The surface this minibinder covers is made of a helix, a neighboring stretch of β-sheet and the adjoining loops, and it mixes hydrophobic, polar and charged side chains. It belongs to an Lrp-family DNA-binding transcriptional regulator from a Chloroflexota bacterium.

Target sequence, possibly a single domain of the protein: MEKILRALERDARLTPAEIAAETGRSEGEVRALIAEAEERRLILGYGAKVNWEAAGELRVYALIEMKVRPKENVGYKAIADRVSRFDPVRTCYFMSGEYDLAVIVEGGSMHEVSDFVGEKLATLPGVESTVTHVIMRRHKEAGVMLEAAPDVDRQAVVL

Starting binder, 78 residues in three helices: GEEEKLAEKRRLKAETRQLYEDWKNDRISDEEGDARYEDIVRRMDELGIAEGASELLNLLIKAAAVRAKKRAEAARRQ

Predicted starting complex, target first:
Amino acid sequence: MEKILRALERDARLTPAEIAAETGRSEGEVRALIAEAEERRLILGYGAKVNWEAAGELRVYALIEMKVRPKENVGYKAIADRVSRFDPVRTCYFMSGEYDLAVIVEGGSMHEVSDFVGEKLATLPGVESTVTHVIMRRHKEAGVMLEAAPDVDRQAVVL
Amino acid sequence: GEEEKLAEKRRLKAETRQLYEDWKNDRISDEEGDARYEDIVRRMDELGIAEGASELLNLLIKAAAVRAKKRAEAARRQ
Repeated sequence: MEKILRALERDARLTPAEIAAETGRSEGEVRALIAEAEERRLILGYGAKVNWEAAGELRVYALIEMKVRPKENVGYKAIADRVSRFDPVRTCYFMSGEYDLAVIVEGGSMHEVSDFVGEKLATLPGVESTVTHVIMRRHKEAGVMLEAAPDVDRQAVVL
Repeated sequence: GEEEKLAEKRRLKAETRQLYEDWKNDRISDEEGDARYEDIVRRMDELGIAEGASELLNLLIKAAAVRAKKRAEAARRQ
């Protein structure tokens, strides 16, 4: 199982035959283990890792520090789950530091991000405060390099 | 150029802070608040992502929270 998960995490386009060759298993066993992994939620899904900025789509990302104050019947998990269900929320972590949740949001503009945070997150019951940081550039995310080799044309033009 | 963008960012920060205070303290109507808010967000979107954008965004988030509260209050009265 572990070798199959590692292979697919590296390249989800690998066929069962290619994984069988790499792992020393039969193709039939590989297909069965992949199906089991999906059923057990060891594999949560498949998707291309897309560089939308290079594809010409402007996106704004922000990191939100959230302080939460649990109340009767509303704990940290309930607040985190509620936050996680908003479509603009790309990431939600429970933190051990000075703030309780680290939340990454995505929007089409600064306006969309500000409206979402102000109207939906900051007003949630149990949310004490939010501090938002605009992500200026994403260099690496989920193990994938988003920044290409240095842009020679851009450096030449700037100088 | 870059100097003009920095000056506009400073103006937007000041205007957003003033909007938040005026609206939070009921010194302006909701119509005036909405108009000032929409002007600020348009100008912020035109600036794009730049150094110091996080402070402006946090000020705007405060104003957006006030706006949401005012709209909820108005809806309850209708």

All structures and binding effects here are computed rather than measured, so they may be mistaken. Each mutant is compared with the parent, meaning the best design up to that point.

Q: Binder Tyr37, in helix 2, hydrogen-bonds to target Asp115. What does Y37E do?

A: Predicted binding is reduced, and the mutant cannot be placed reliably on the target. A likely reason is that glutamate removes the aromatic ring and brings a negative charge toward an aspartate. The starting design remains the parent.

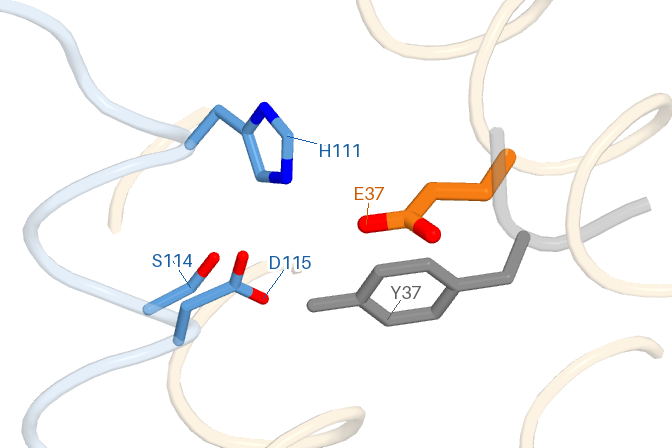
Y37E near target His111, Ser114 and Asp115, with the old side chain in gray, the new one in orange and target residues in blue. Each close-up shows one of several predicted models, with close polar atoms joined by dashes; some don't hold up in repeat predictions, and the text doesn't count them.

Q: Binder Lys9, in helix 1, has no lasting contact with the target. How does K9S fare?

A: It is strongly favored by the calculation. Ser9 has no lasting contact either, but the binder settles into a different pose. Its Trp23 now lies against target His111 and Ser114, and its Asp30 against His111. In exchange, binder Tyr37 gives up its hydrogen bond to Asp115, Val41 leaves His111 and Met44 leaves Met110. The benefit probably comes from this new seating, though the contacts do not reveal how serine brings it about. K9S is carried forward.

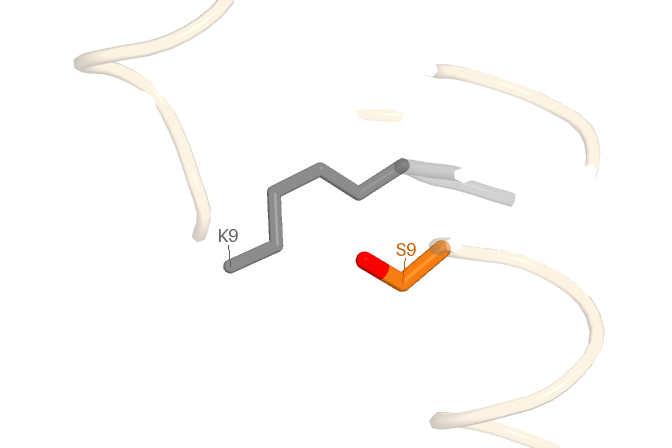
The K9S site, with no target residue near enough to show.

Q: Binder Ala50, at the start of helix 3, grazes target Met136. What is expected of A50P?

A: The mutant is predicted to bind more weakly. Proline also grazes Met136, but the pose moves: binder Trp23 and Asp30 lose their new packing, and Tyr37, Val41 and Met44 resume their original contacts. Proline's restricted backbone may alter how the helices sit together.

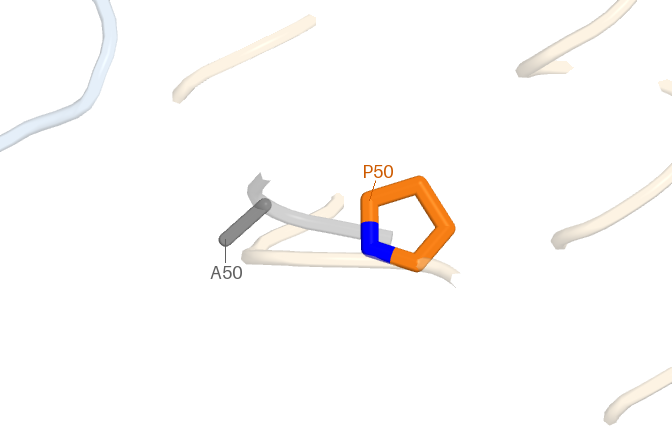
The A50P site, shown without target residues.

Q: Binder Asp26 lies in the loop between helices 1 and 2 and has no regular partner on the target. What follows from D26G?

A: The substitution is predicted to be highly deleterious. Gly26 finds no partner, and the original contacts again replace those of binder Trp23 and Asp30. A more flexible loop may hold these flanking residues in place less well.

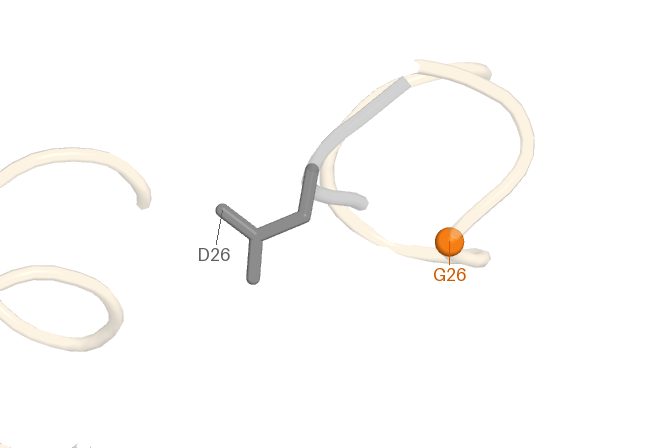
The D26G site, with no target residue in range.

Q: In the current parent, binder Tyr37 rests against target Met110. What happens when Y37F removes its hydroxyl?

A: Predicted binding is greatly reduced. Phe37 only brushes target His111 and Asp115, and binder Trp23 loses His111 and Ser114, although binder Leu57 gains contact with Ser114. Since glutamate was also disfavored here, the position may need both the ring and the hydroxyl.

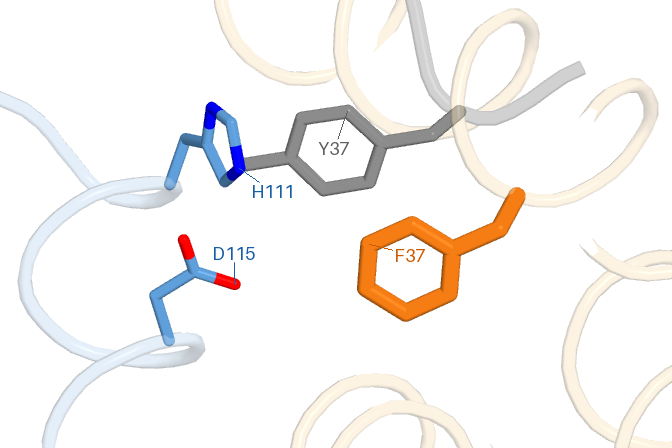
Y37F beside target His111 and Asp115.

Q: Binder Ile61, in helix 3, nestles among target Ser114, Val117 and Thr132. How does I61L compare?

A: The calculation strongly disfavors it and yields no dependable bound arrangement. Leucine has the same size and similar hydrophobicity, so its shape may fit this spot poorly, but there are no contacts to confirm that.

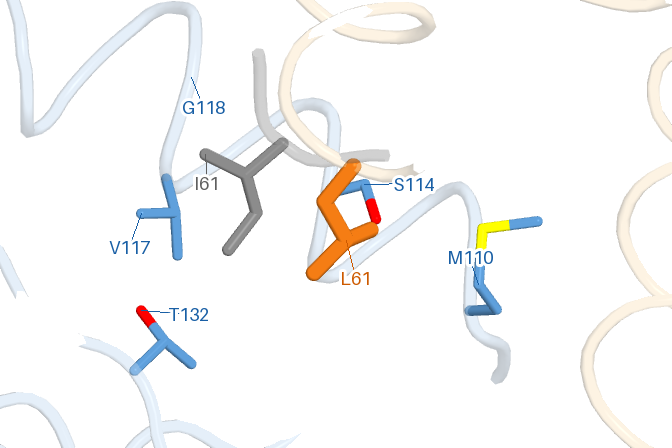
I61L among target Met110, Ser114, Val117, Gly118 and Thr132.

Q: Binder Asp45, in helix 2, lies against target Met136 and forms a salt bridge with Arg137. What is the effect of D45N?

A: It is predicted to be deleterious. Asn45 has no salt bridge and scarcely reaches Met136. Elsewhere, binder Trp23 loses target Ser114, while binder Arg67 pairs with Asp115. Because the side chain's shape hardly changes, the missing negative charge is the likely cause.

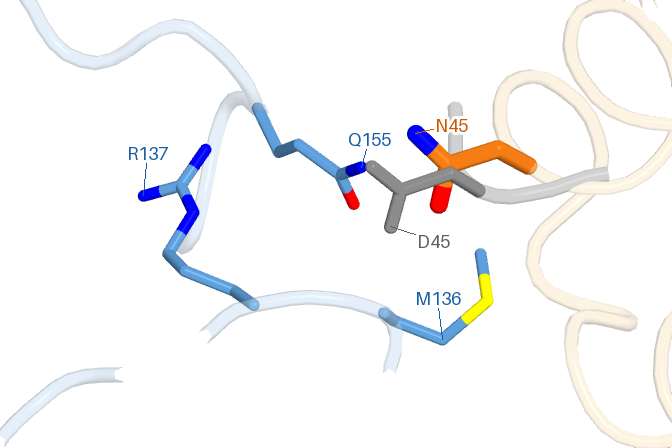
D45N with target Met136, Arg137 and Gln155.

Q: Binder Ser54, in helix 3, hydrogen-bonds to the backbone of target Val134 in a strand. How does S54Y turn out?

A: This mutant is predicted to bind much more weakly. Tyrosine bonds to the backbone of target Thr132 instead and spreads over Thr132, His133 and Val134. Meanwhile, binder Val41 and Asp45 lose their packing with Met136, and Trp23 with Ser114. The bulky ring seems to gain local contacts at the expense of the wider fit.

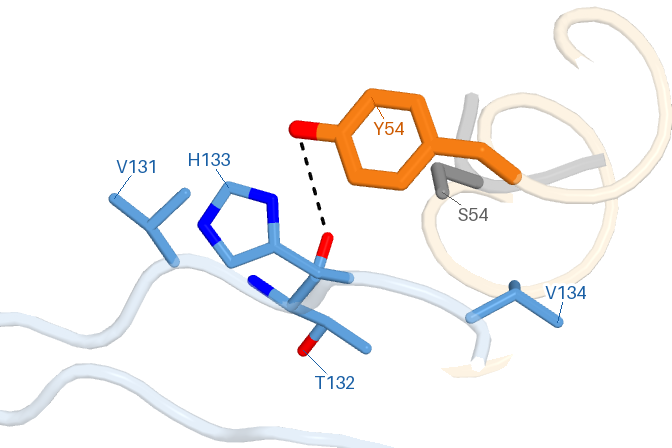
S54Y alongside target Val131, Thr132, His133 and Val134.

Q: Binder Gly33, in helix 2, makes glancing contact with target Met110. What does G33A bring?

A: Predicted binding is improved. Ala33 still only skims Met110, but binder Arg71 gains a salt bridge to target Glu119. Alanine suits a helix better than glycine does, so it may steady helix 2. G33A joins K9S in the parent.

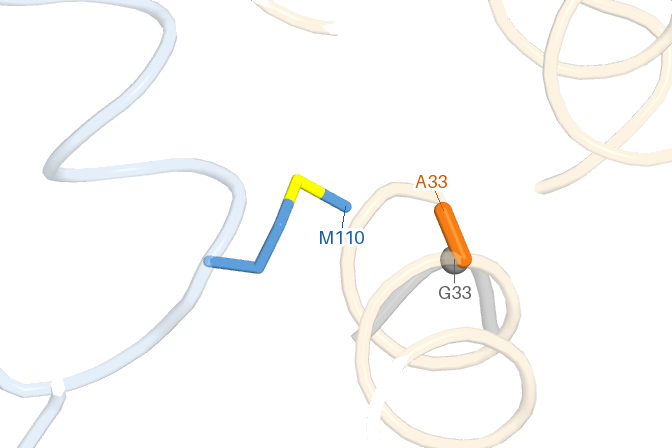
G33A next to target Met110.

Q: Binder Ile61 still sits against target Ser114, Val117 and Thr132. What about I61D?

A: It is disfavored by the calculation. Asp61 hydrogen-bonds to Ser114 and Thr132 while staying against Ser114 and Val117. Those bonds probably do not repay the cost of partly burying a charge.

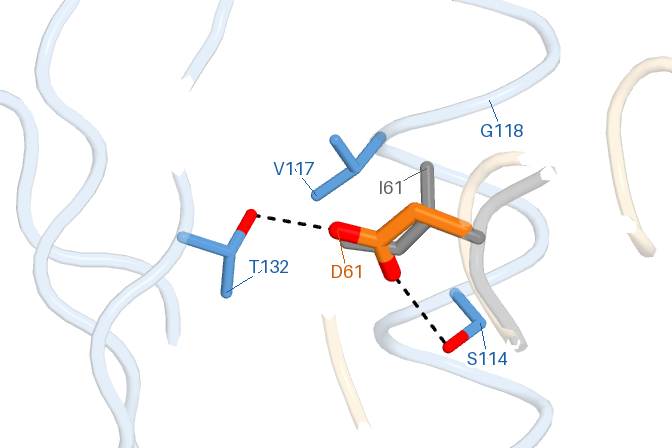
I61D with target Ser114, Val117, Gly118 and Thr132.

Q: Binder Thr16, in helix 1, makes no persistent target contact. Where does T16S leave the design?

A: Predicted binding is essentially unchanged. Ser16 also stays out of the interface, which suggests that the lost methyl group matters little. The parent keeps threonine.

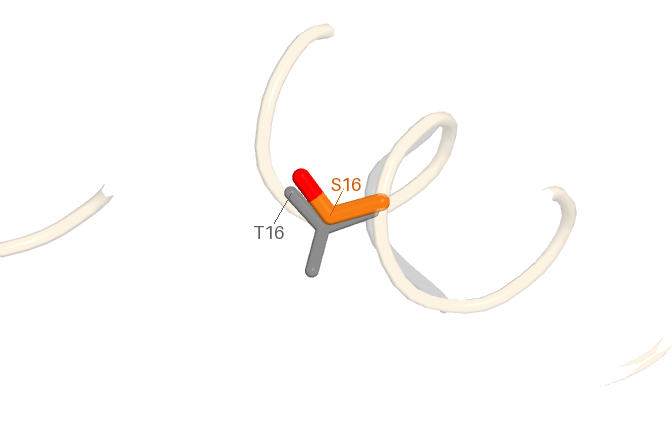
The T16S site, too far from the target for any of its residues to appear.

Q: Binder Asp30, in helix 2, touches target His111 and lies near the similarly charged Asp115. What results from D30L?

A: The mutant is predicted to bind far more weakly. Leu30 has no stable target contact, and the pose shifts. Binder Trp23 leaves Met110, His111 and Ser114, while the starting contacts of Tyr37, Val41 and Met44 return. Aspartate's apparent role in seating the binder seems to outweigh any repulsion.

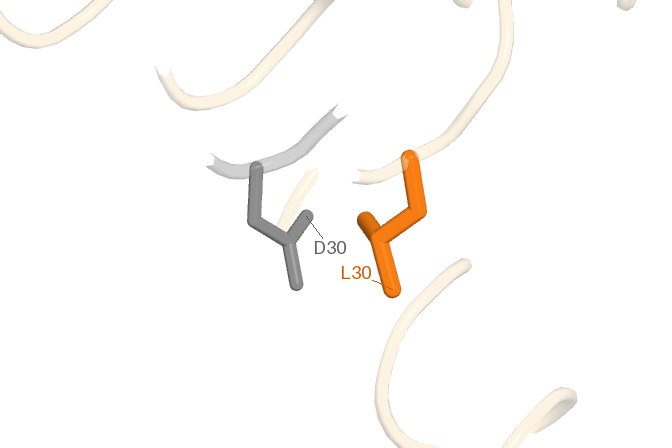
The D30L site, with no target residue close enough to draw.

Q: D30V puts a smaller, β-branched hydrophobic residue at that same position against target His111. How does it fare?

A: Predicted binding is sharply reduced. Val30 keeps the His111 contact, and binder Asp34 and Leu56 pick up target Ser109 and Met110, respectively. However, binder Trp23 loses Met110 and Ser114, and Asp45 loses Met136. Touching His111 is apparently not enough, and both substitutions point to a need for aspartate's polarity or shape.

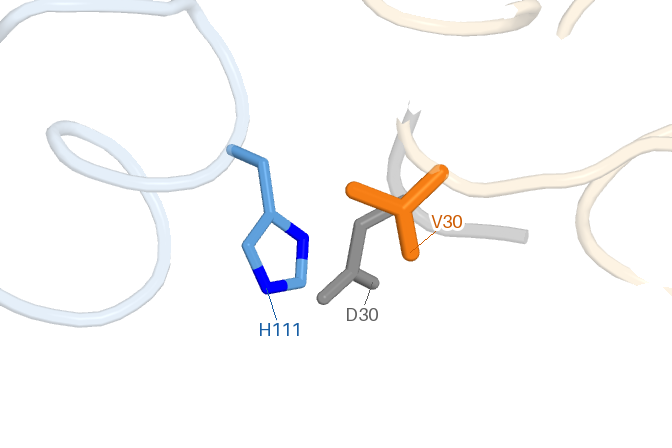
D30V beside target His111.

Q: Binder Asp45 contacts target Met136 and pairs with Arg137. What does D45W do?

A: It is strongly disfavored by the calculation. Tryptophan lies against both residues but cannot form the salt bridge. Taken with D45N, this suggests that the charge pair is worth more than extra contact surface.

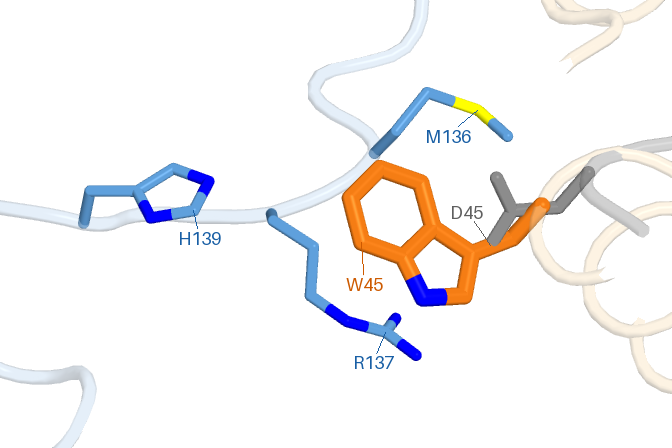
D45W near target Met136, Arg137 and His139.

Q: I61N places an amide where binder Ile61 meets target Ser114, Val117 and Thr132. What is the outcome?

A: The substitution is predicted to be neutral. Like aspartate, Asn61 hydrogen-bonds to Ser114 and Thr132 and rests against Ser114 and Val117, which points to charge as aspartate's drawback. Given the leucine result, fit seems to count for more here than hydrophobicity alone. Ile61 stays in the parent.

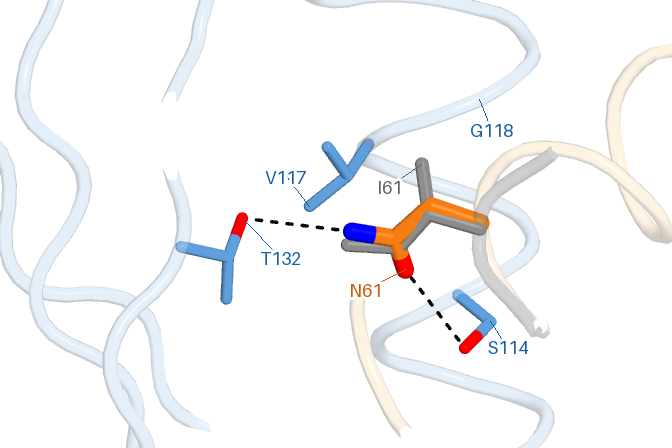
I61N among target Ser114, Val117, Gly118 and Thr132.

Q: In the current parent, binder Ala50 sits against target Met136. How does A50L compare?

A: Predicted binding is about unchanged. Leu50 keeps the Met136 contact, and binder Arg67 gains a salt bridge to target Asp115. There appears to be room for a larger side chain but little reward for it, and Ala50 is retained.

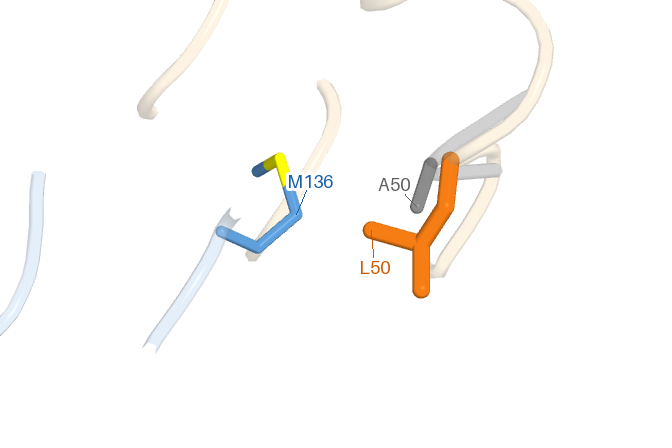
A50L next to target Met136.

Q: Binder Arg67, in helix 3, makes only marginal contact with target Asp115 in the parent. What follows from R67E?

A: It is predicted to be severely deleterious. Glu67 has no lasting target contact. Binder Asp34 gains target Ser109 and Asp45 moves its packing from Met136 to Arg137, while Trp23 loses Ser114. The reversed charge is probably repelled by target Asp115 and Glu119.

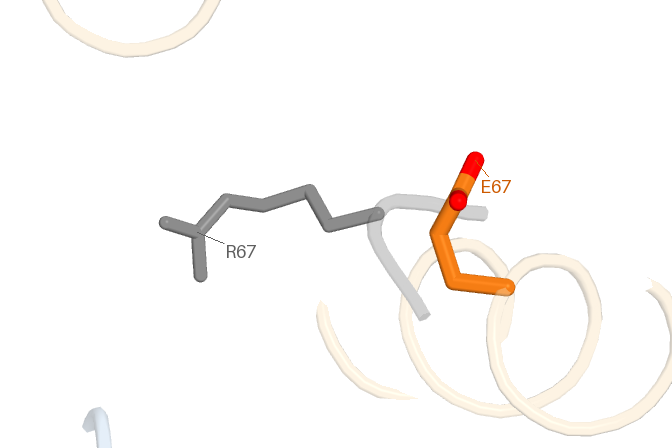
The R67E site, with no target residue near enough to appear.

Q: R67M replaces the same arginine, at the fringe of target Asp115, with a long, uncharged side chain. What happens?

A: Predicted binding is greatly reduced. Met67 holds no steady contact, and the other contacts stay as they were. Repulsion cannot explain this case, so arginine's positive charge probably helps near the acidic patch even without a fixed salt bridge.

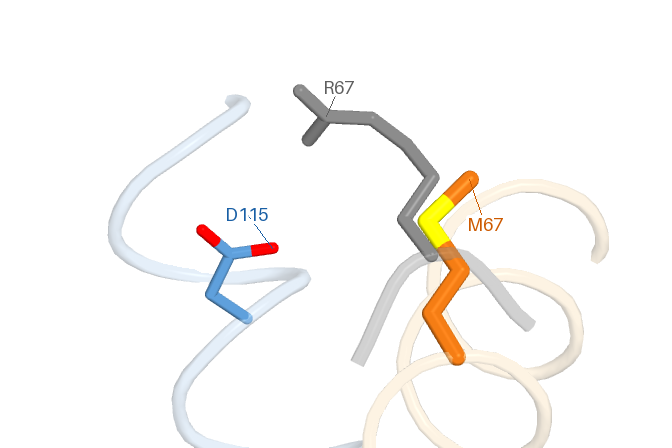
R67M with target Asp115.

The best design overall is K9S/G33A. It is predicted to bind much more tightly than the starting binder, and its interface is modelled with confidence.

Final sequence: GEEEKLAESRRLKAETRQLYEDWKNDRISDEEADARYEDIVRRMDELGIAEGASELLNLLIKAAAVRAKKRAEAARRQ

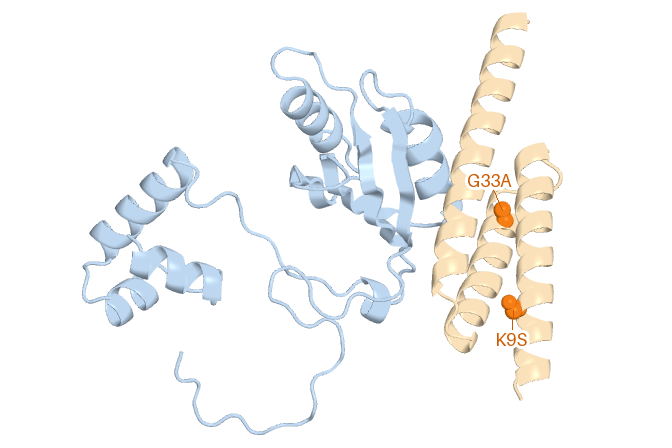
The final complex, with the target in pale blue, the binder in pale orange and the K9S/G33A side chains as orange spheres.

Against this target, the predictions favor a binder that surrounds target Met110, His111 and Ser114 with aromatic and polar side chains. Binder Trp23 lies across that patch, Tyr37 and Leu60 meet Met110, Asp30 touches His111, and Asp34 hydrogen-bonds to it. Along the target strand, they favor compact polar residues, binder Ser54 and Asn58, bonding to the backbone of Val134 and Thr132, with hydrophobic Leu57 alongside. Binder position 61 does best with an uncharged side chain that fits, either isoleucine or asparagine.

At the edges, the calculation prefers complementary charges: binder Asp45 for target Arg137, and Arg67 and Arg71 near Asp115 and Glu119. It also favors Ser9 and Ala33, which seem to act indirectly through the binder's pose and helix stability. The predictions argue against a bulky ring at binder position 54, hydrophobic replacements at 30, phenylalanine or glutamate at 37, leucine or aspartate at 61, loss of the charge at 45 or 67, and the backbone changes that come with glycine at 26 or proline at 50.